Design review of an antibody Fv against a DUF7673 domain-containing protein

The target was a DUF7673 domain-containing protein from Pseudomonadota, possibly a single domain of it.

Target sequence: METTQLEALKRLWVIAQGTSGQCRRVAGFLLCLYNGQRFPFDMTEFRGLDSDIFKDCLQVLILDYNPKKEIHELLNLSSNDFEKLAIDWQIEAKNN

Starting Fv, numbered sequentially along each chain (H: heavy, L: light, target residues unprefixed): VH: EVQLVESGGGLIQPGGSLRLSCAASGLTLSDFGMHWVRQAPGKGLEWVSVLSESGKTSYADSVKGRFTISRNNSKNTLYLQMNSLRAEDTAIYYCARKYAQILDSWGQGTLVTVSS VL: DIQMTQSPSSVSASVGDRVTITCRASQGLGINLAWYQQKPGKAPQLLIYAASLLYSGVPPRFSGSGSGTDFTLTITSLQPEDFASYYCQQTYSGYALTFGGGTKVEIK

Structure prediction before any mutation:
């Protein structure tokens, strides 16, 4: 049985693989949790999310508040998968 | 409501050619990766080809060089051109939409039978 | 290509039985795995995505688990409408989507 927070993370990961403007916002959110220094997230982006997706973001924030694993490790993925997510959405990293 | 309707199947001799069509309603084909998946009688599902949102194509090794996937955006229709058909190409051919990395909408399939 | 090995190839079961189907990938998928149900003469229908999330309208007797290379589909109380074939599919690579060989669930 998986926790509510982990299920929310899985839903957001699937959404981030989509094609809409909401999908890009979710990708940005996940990238920020992955590496906030390189991928800052404008919190007002939440205003563009459907309420169910926003609630999932809140659940993932609860999960990541006391992290036992990195966000990509919770999905059993590597950092390369998140780097590809950034490339696919053309979300440029900061801090050369 | 998303609907995908395949047509163009039939009986063909080995070496022949056939073009399958997949007419879409309730979605714009160019917004999604579109796939062909086939199923030989009594067998499992076999992925055949994809046409991505950006127009990139890929094919299973078993059909590469013989099959061509394409679309006509004004008709909202996906195509599979099948050349140099072999008996092992006998299958029901499904078109399917990829949404968020999953195949969430499938057509009913069209039967292609290749026999001498 | 990512190879998907599904077992068993068939299972005979009675209504009310618990049925377990497994799927193994040749490389790590994370949670990128889907399960489909196919009834005779019908197109496949999505059951589970992201390894464990039920698709809309899927009854809760279906569940998925696993991540990485090993995945399981469980039907906790088999119903008459569940006699069908089941396929796993990797959703990690968006280009060469590969399926497991399938599992036919038959009435005992």

Every structure and binding outcome here came from computation, not from experiment.

The first variant combined H:Gln101→Asn with L:Ile31→Leu and ranked far lower than the starting design. H:Gln101, in CDR-H3, had rested against Gln17. L:Ile31, in CDR-L1, had fitted against Lys10, Trp13 and Leu75, with a backbone-to-backbone hydrogen bond to Leu75. The variant could not be placed reliably on the target, and the pairing left open which mutation was responsible.

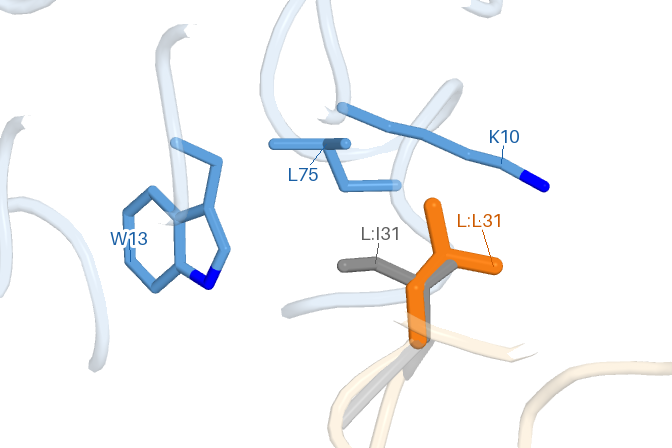
L:Ile31→Leu laid onto the earlier pose beside Lys10, Trp13 and Leu75, with the old side chain gray, the new one orange and target residues blue. These views use one predicted model apiece and draw its polar contacts as dashes; the description keeps to bonds found in a majority of the models.

L:Ser52→Thr, in CDR-L2, was predicted to be neutral and was not kept. Serine had hydrogen-bonded to Glu2 and Lys10, while threonine, which also offers a hydroxyl, retained only the Lys10 bond. The Glu2 bond therefore seemed dispensable.

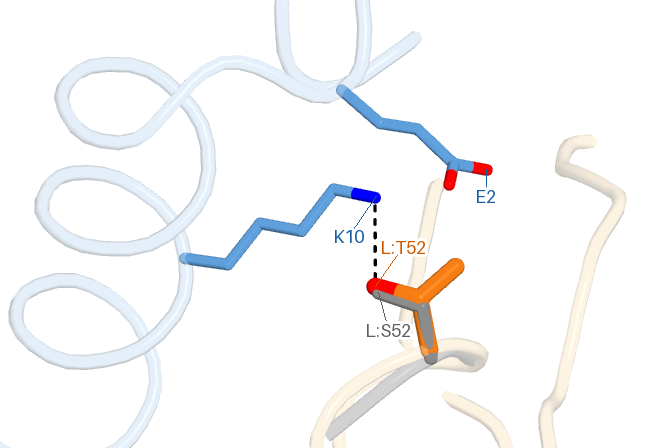
L:Ser52→Thr with Glu2 and Lys10.

L:Leu29→Phe brought a large predicted loss. This CDR-L1 leucine had only grazed Leu77, yet the variant had no dependable binding pose. So faint a contact did not explain the result, though the larger ring may have disturbed the loop that presents L:Ile31.

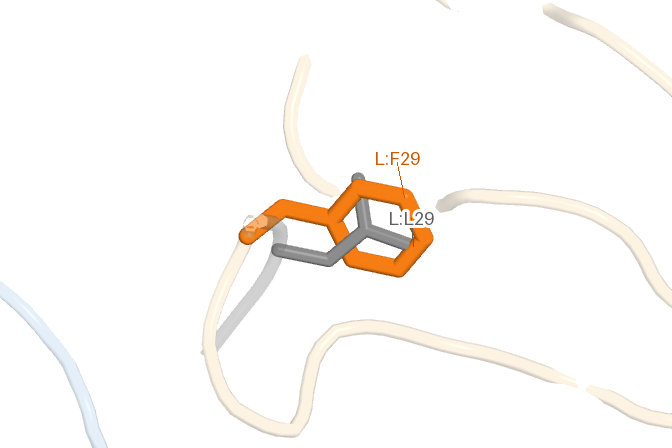
L:Leu29→Phe laid onto the earlier pose, with no target residue close enough to draw.

With H:Asp31→Leu and L:Tyr92→Phe together, the modelled interaction got much weaker, and the pose became uncertain. H:Asp31, in CDR-H1, had only brushed Thr19. L:Tyr92, in CDR-L3, had lain against Leu77 and Asp81 and hydrogen-bonded to Asp81. Phenylalanine lacks the hydroxyl suited to that carboxylate, a plausible cause, but neither mutation was tested alone.

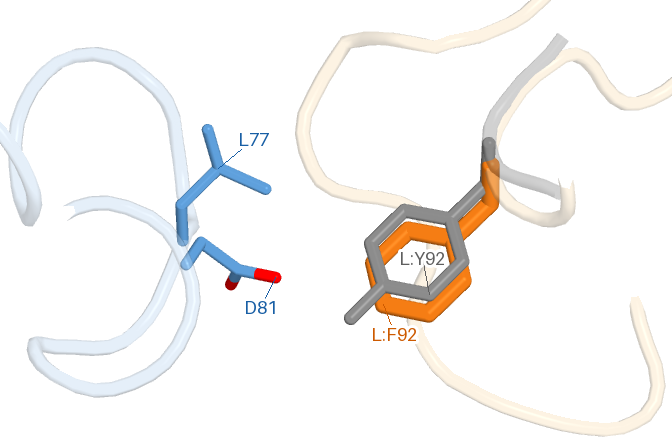
L:Tyr92→Phe laid onto the earlier pose beside Leu77 and Asp81.

L:Tyr49→Met was far inferior by the score. This framework tyrosine had sat against Val14 on a target helix, and with methionine no convincing complex emerged. A flexible side chain may be a poor substitute for the flat ring there, even though it is hydrophobic.

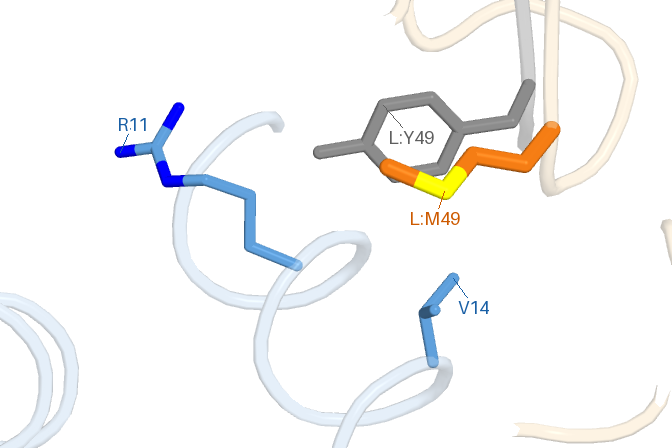
L:Tyr49→Met with Arg11 and Val14.

L:Ser52→Arg was predicted to be strongly deleterious and left the Fv without a trustworthy placement. It replaced a small hydrogen-bonding partner of Glu2 and Lys10 with a long, positive side chain. Since threonine had been tolerated, crowding or repulsion from Lys10 seemed the likely problem.

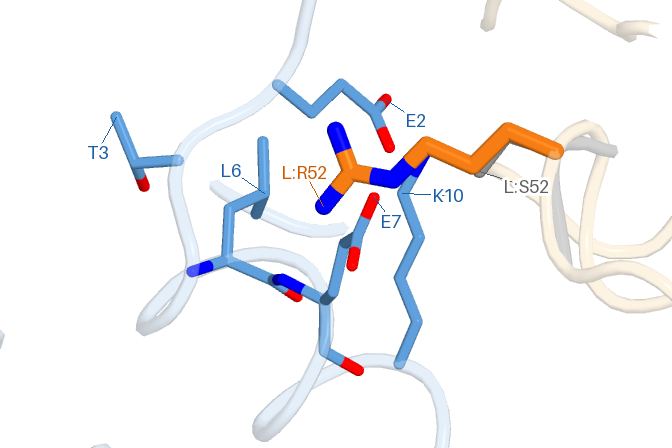
L:Ser52→Arg laid onto the earlier pose beside Glu2, Thr3, Leu6, Glu7 and Lys10.

L:Tyr49→Trp ranked far lower than the starting design, with no reliable pose in which to assess the Val14 contact. Taken with the methionine result, this suggested that neither hydrophobicity nor aromaticity was enough, and that tyrosine's particular size, shape or hydroxyl mattered.

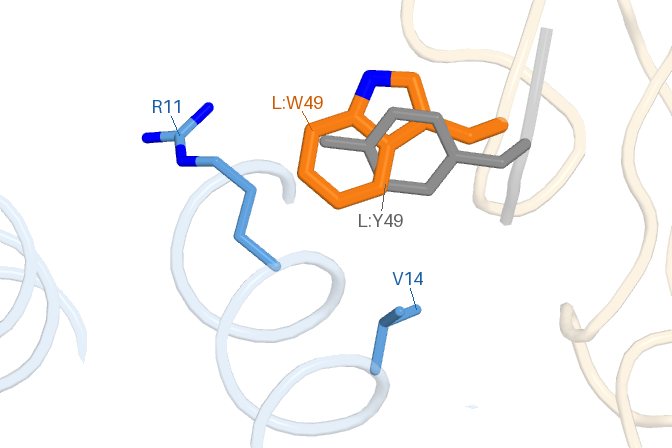
L:Tyr49→Trp with Arg11 and Val14.

L:Gly30→Lys produced a large predicted loss and an unresolved binding mode. The CDR-L1 glycine had skimmed Leu75, Asn76 and Leu77. There may have been no room for a long side chain against this stretch of the target, or the antibody loop may have needed glycine's backbone freedom.

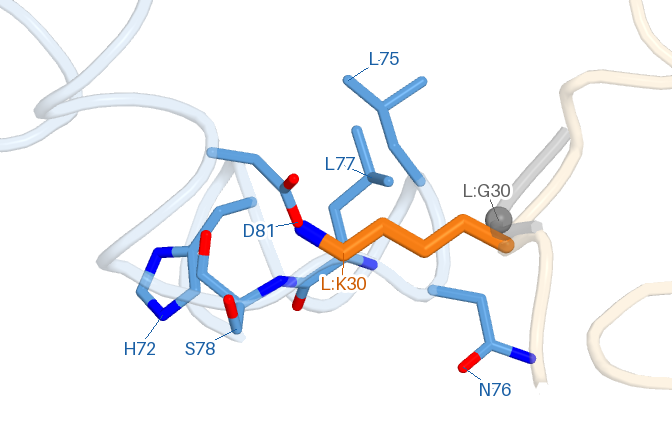
L:Gly30→Lys laid onto the earlier pose beside His72, Leu75, Asn76, Leu77, Ser78 and Asp81.

Pairing H:Asp31→Gln with L:Leu29→Trp made the modelled interaction much weaker, and no credible pose remained. The original residues had made only marginal contact, with Thr19 and Leu77 respectively. The earlier loss with phenylalanine made another bulky ring at L:29 the likelier culprit, although the heavy-chain mutation could not be cleared.

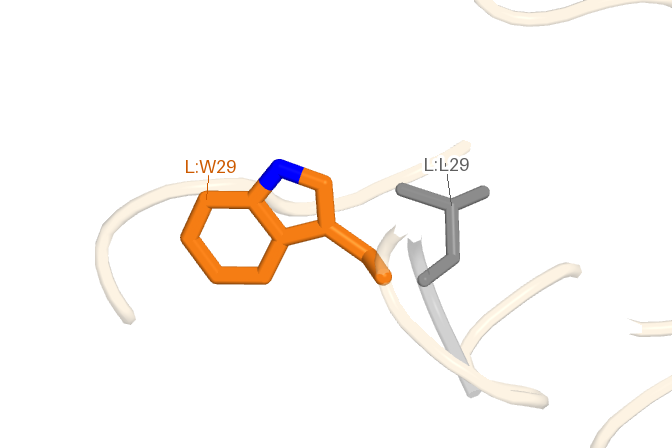
L:Leu29→Trp laid onto the earlier pose, with no target residue close enough to draw.

H:Ala100→Gly, in CDR-H3, left the ranking essentially unchanged, so the starting design remained the best so far. Removing the methyl group reduced the contact with Val14 to a light touch, while H:Glu53 came up against Thr19. Either alanine had contributed little or the new contact offset its removal.

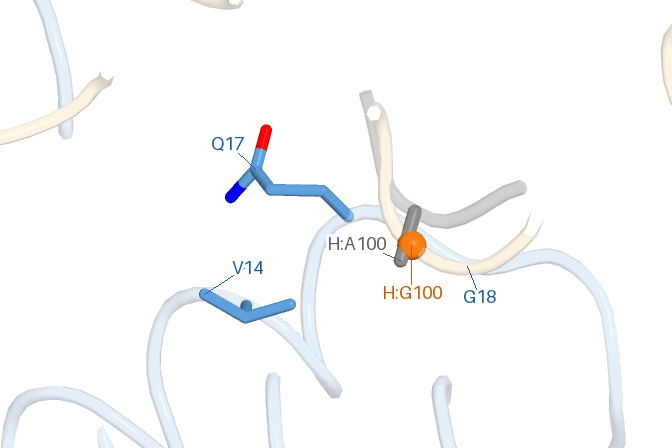
H:Ala100→Gly with Val14, Gln17 and Gly18.

H:Ala100→Tyr gave a predicted gain and became the best design so far. Where alanine had reached only Val14, tyrosine also covered Ile15, Gly18 and Cys23. The ring probably helped by burying a largely nonpolar patch that the small residues had left open, with Gly18, which has no side chain, allowing a close approach.

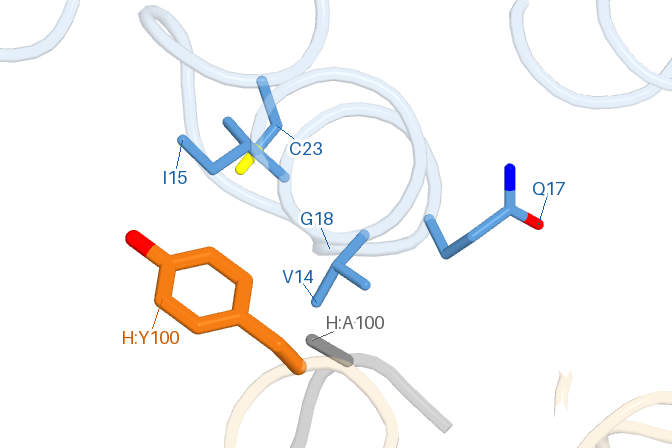
H:Ala100→Tyr with Val14, Ile15, Gln17, Gly18 and Cys23.

On that background, L:Asn32→Thr was far inferior by the score. The CDR-L1 asparagine had hydrogen-bonded to Trp13, whereas threonine lay against Val14 and Gln17, and the whole pose shifted. H:Tyr100 left Val14, Gly18 and Cys23 and met the target's Ile53. H:Tyr99 gained a hydrogen bond to Asp50 and L:Tyr49 a contact with Arg11, but these did not compensate. The bond to Trp13 appeared to help hold the Fv in register.

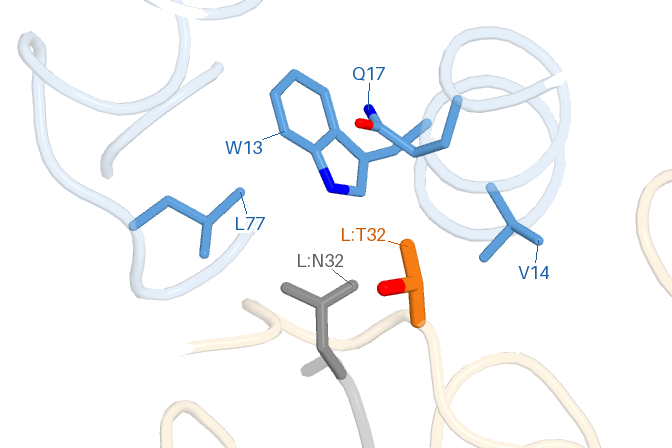
L:Asn32→Thr with Trp13, Val14, Gln17 and Leu77.

H:Glu53→Asn with H:Gln101→Asn ranked higher than the best design so far, and both were carried forward. The shorter residues kept their predecessors' partners: Thr19 for H:Asn53, in CDR-H2, and Gln17 for H:Asn101. H:Asp31 also gained a backbone hydrogen bond to Thr19. The heavy chain may have settled more closely against this target loop, but the gain could not be assigned to either mutation. The acceptance of H:Asn101 here pointed to L:Ile31→Leu as the trouble in the first variant, although the backgrounds differed.

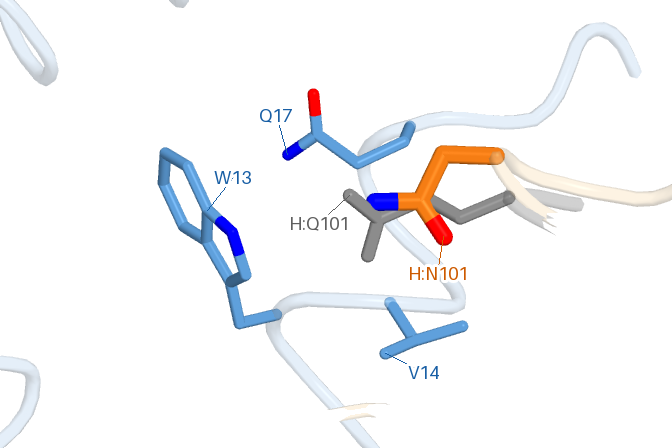
H:Gln101→Asn with Trp13, Val14 and Gln17.

L:Leu53→Ser was predicted to be strongly deleterious. The CDR-L2 leucine had nestled against Glu7, Lys10 and Arg11, and with serine the complex could not be modelled with any certainty. Although those target residues are charged, their side chains have hydrocarbon stems, which leucine probably covered and a small polar residue could not.

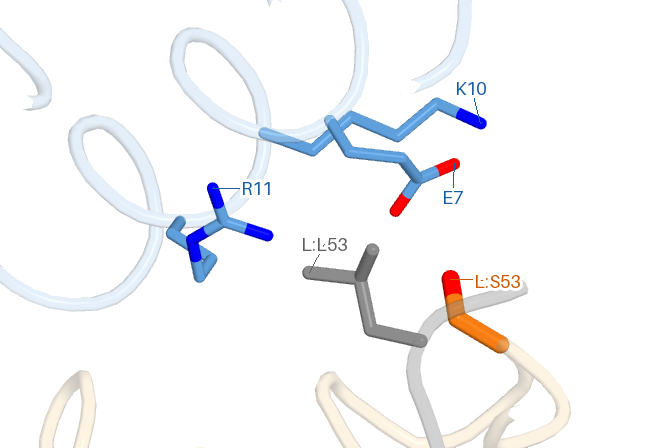
L:Leu53→Ser with Glu7, Lys10 and Arg11.

With H:Ile102→Leu, the modelled interaction got stronger, making this the best design so far. Isoleucine at this CDR-H3 position had made no consistent contact with the target, but leucine reached Val14. The two are the same size, so moving the branch further from the backbone probably brought a methyl group within range.

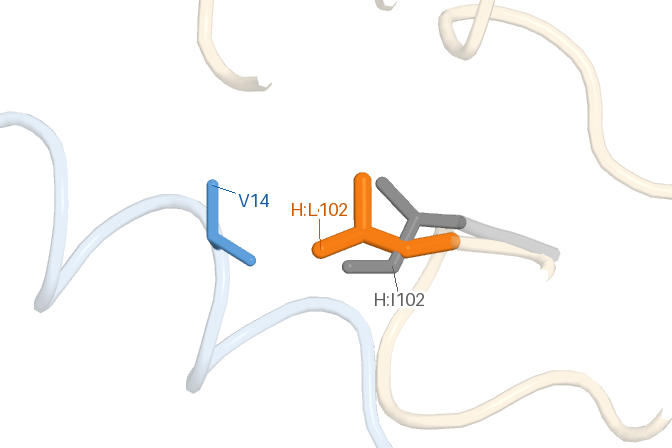
H:Ile102→Leu with Val14.

H:Tyr100→Trp scored about level with the best design so far and was not adopted. Tryptophan kept the contacts with Val14, Ile15 and Gly18 but lost Cys23. Either large ring thus seemed able to cover the patch, with no predicted benefit from the extra bulk.

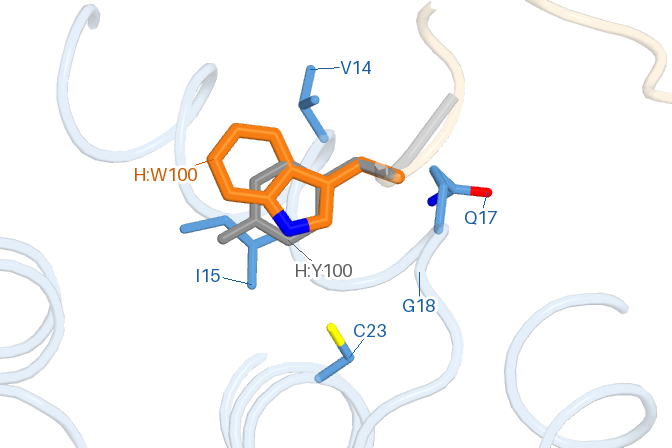
H:Tyr100→Trp with Val14, Ile15, Gln17, Gly18 and Cys23.

The best design overall carried H:Glu53→Asn, H:Ala100→Tyr, H:Gln101→Asn and H:Ile102→Leu, with the light chain unchanged. It ranked far higher than the start, and its interface was predicted with confidence.

Final sequence: VH: EVQLVESGGGLIQPGGSLRLSCAASGLTLSDFGMHWVRQAPGKGLEWVSVLSNSGKTSYADSVKGRFTISRNNSKNTLYLQMNSLRAEDTAIYYCARKYYNLLDSWGQGTLVTVSS VL: DIQMTQSPSSVSASVGDRVTITCRASQGLGINLAWYQQKPGKAPQLLIYAASLLYSGVPPRFSGSGSGTDFTLTITSLQPEDFASYYCQQTYSGYALTFGGGTKVEIK

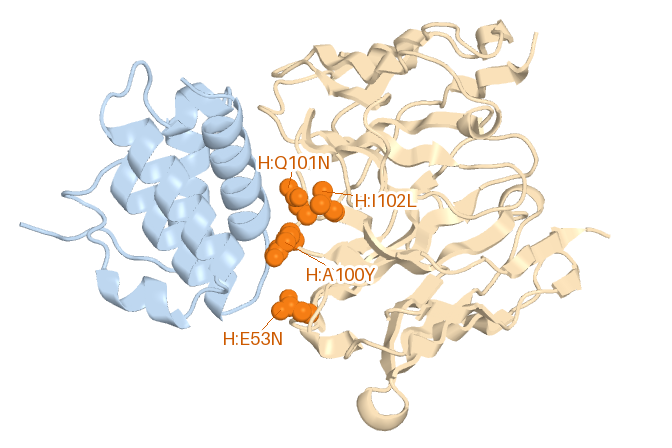
The final complex, with the target pale blue, the binder pale orange and the side chains that differ from the start as orange spheres.

The predictions favored a binder that surrounded Val14 and its helix with well-fitted nonpolar side chains: a large aromatic at H:100, either tyrosine or tryptophan, leucine at H:102, tyrosine at L:49, and leucine at L:53 across Glu7, Lys10 and Arg11. Asparagines at H:53 and H:101, facing Thr19 and Gln17, were favored as a pair, and came with a backbone hydrogen bond from H:Asp31 to Thr19.

The predictions also favored preserving the light chain's polar anchors, L:Asn32 to Trp13 and a small hydroxyl residue at L:52 to Lys10. L:Ile31, against Lys10, Trp13 and Leu75, and L:Tyr92, bonded to Asp81, looked worth keeping, though both were changed only in double mutants. L:Ser67 hydrogen-bonded to Asn76 but was never varied. The changes to avoid, by these predictions, were bulky rings at L:29, long positive side chains at L:30 or L:52, methionine or tryptophan at L:49, threonine at L:32 and serine at L:53. Every predicted gain came from the heavy chain, while the light chain tolerated only the conservative swap of serine for threonine at L:52.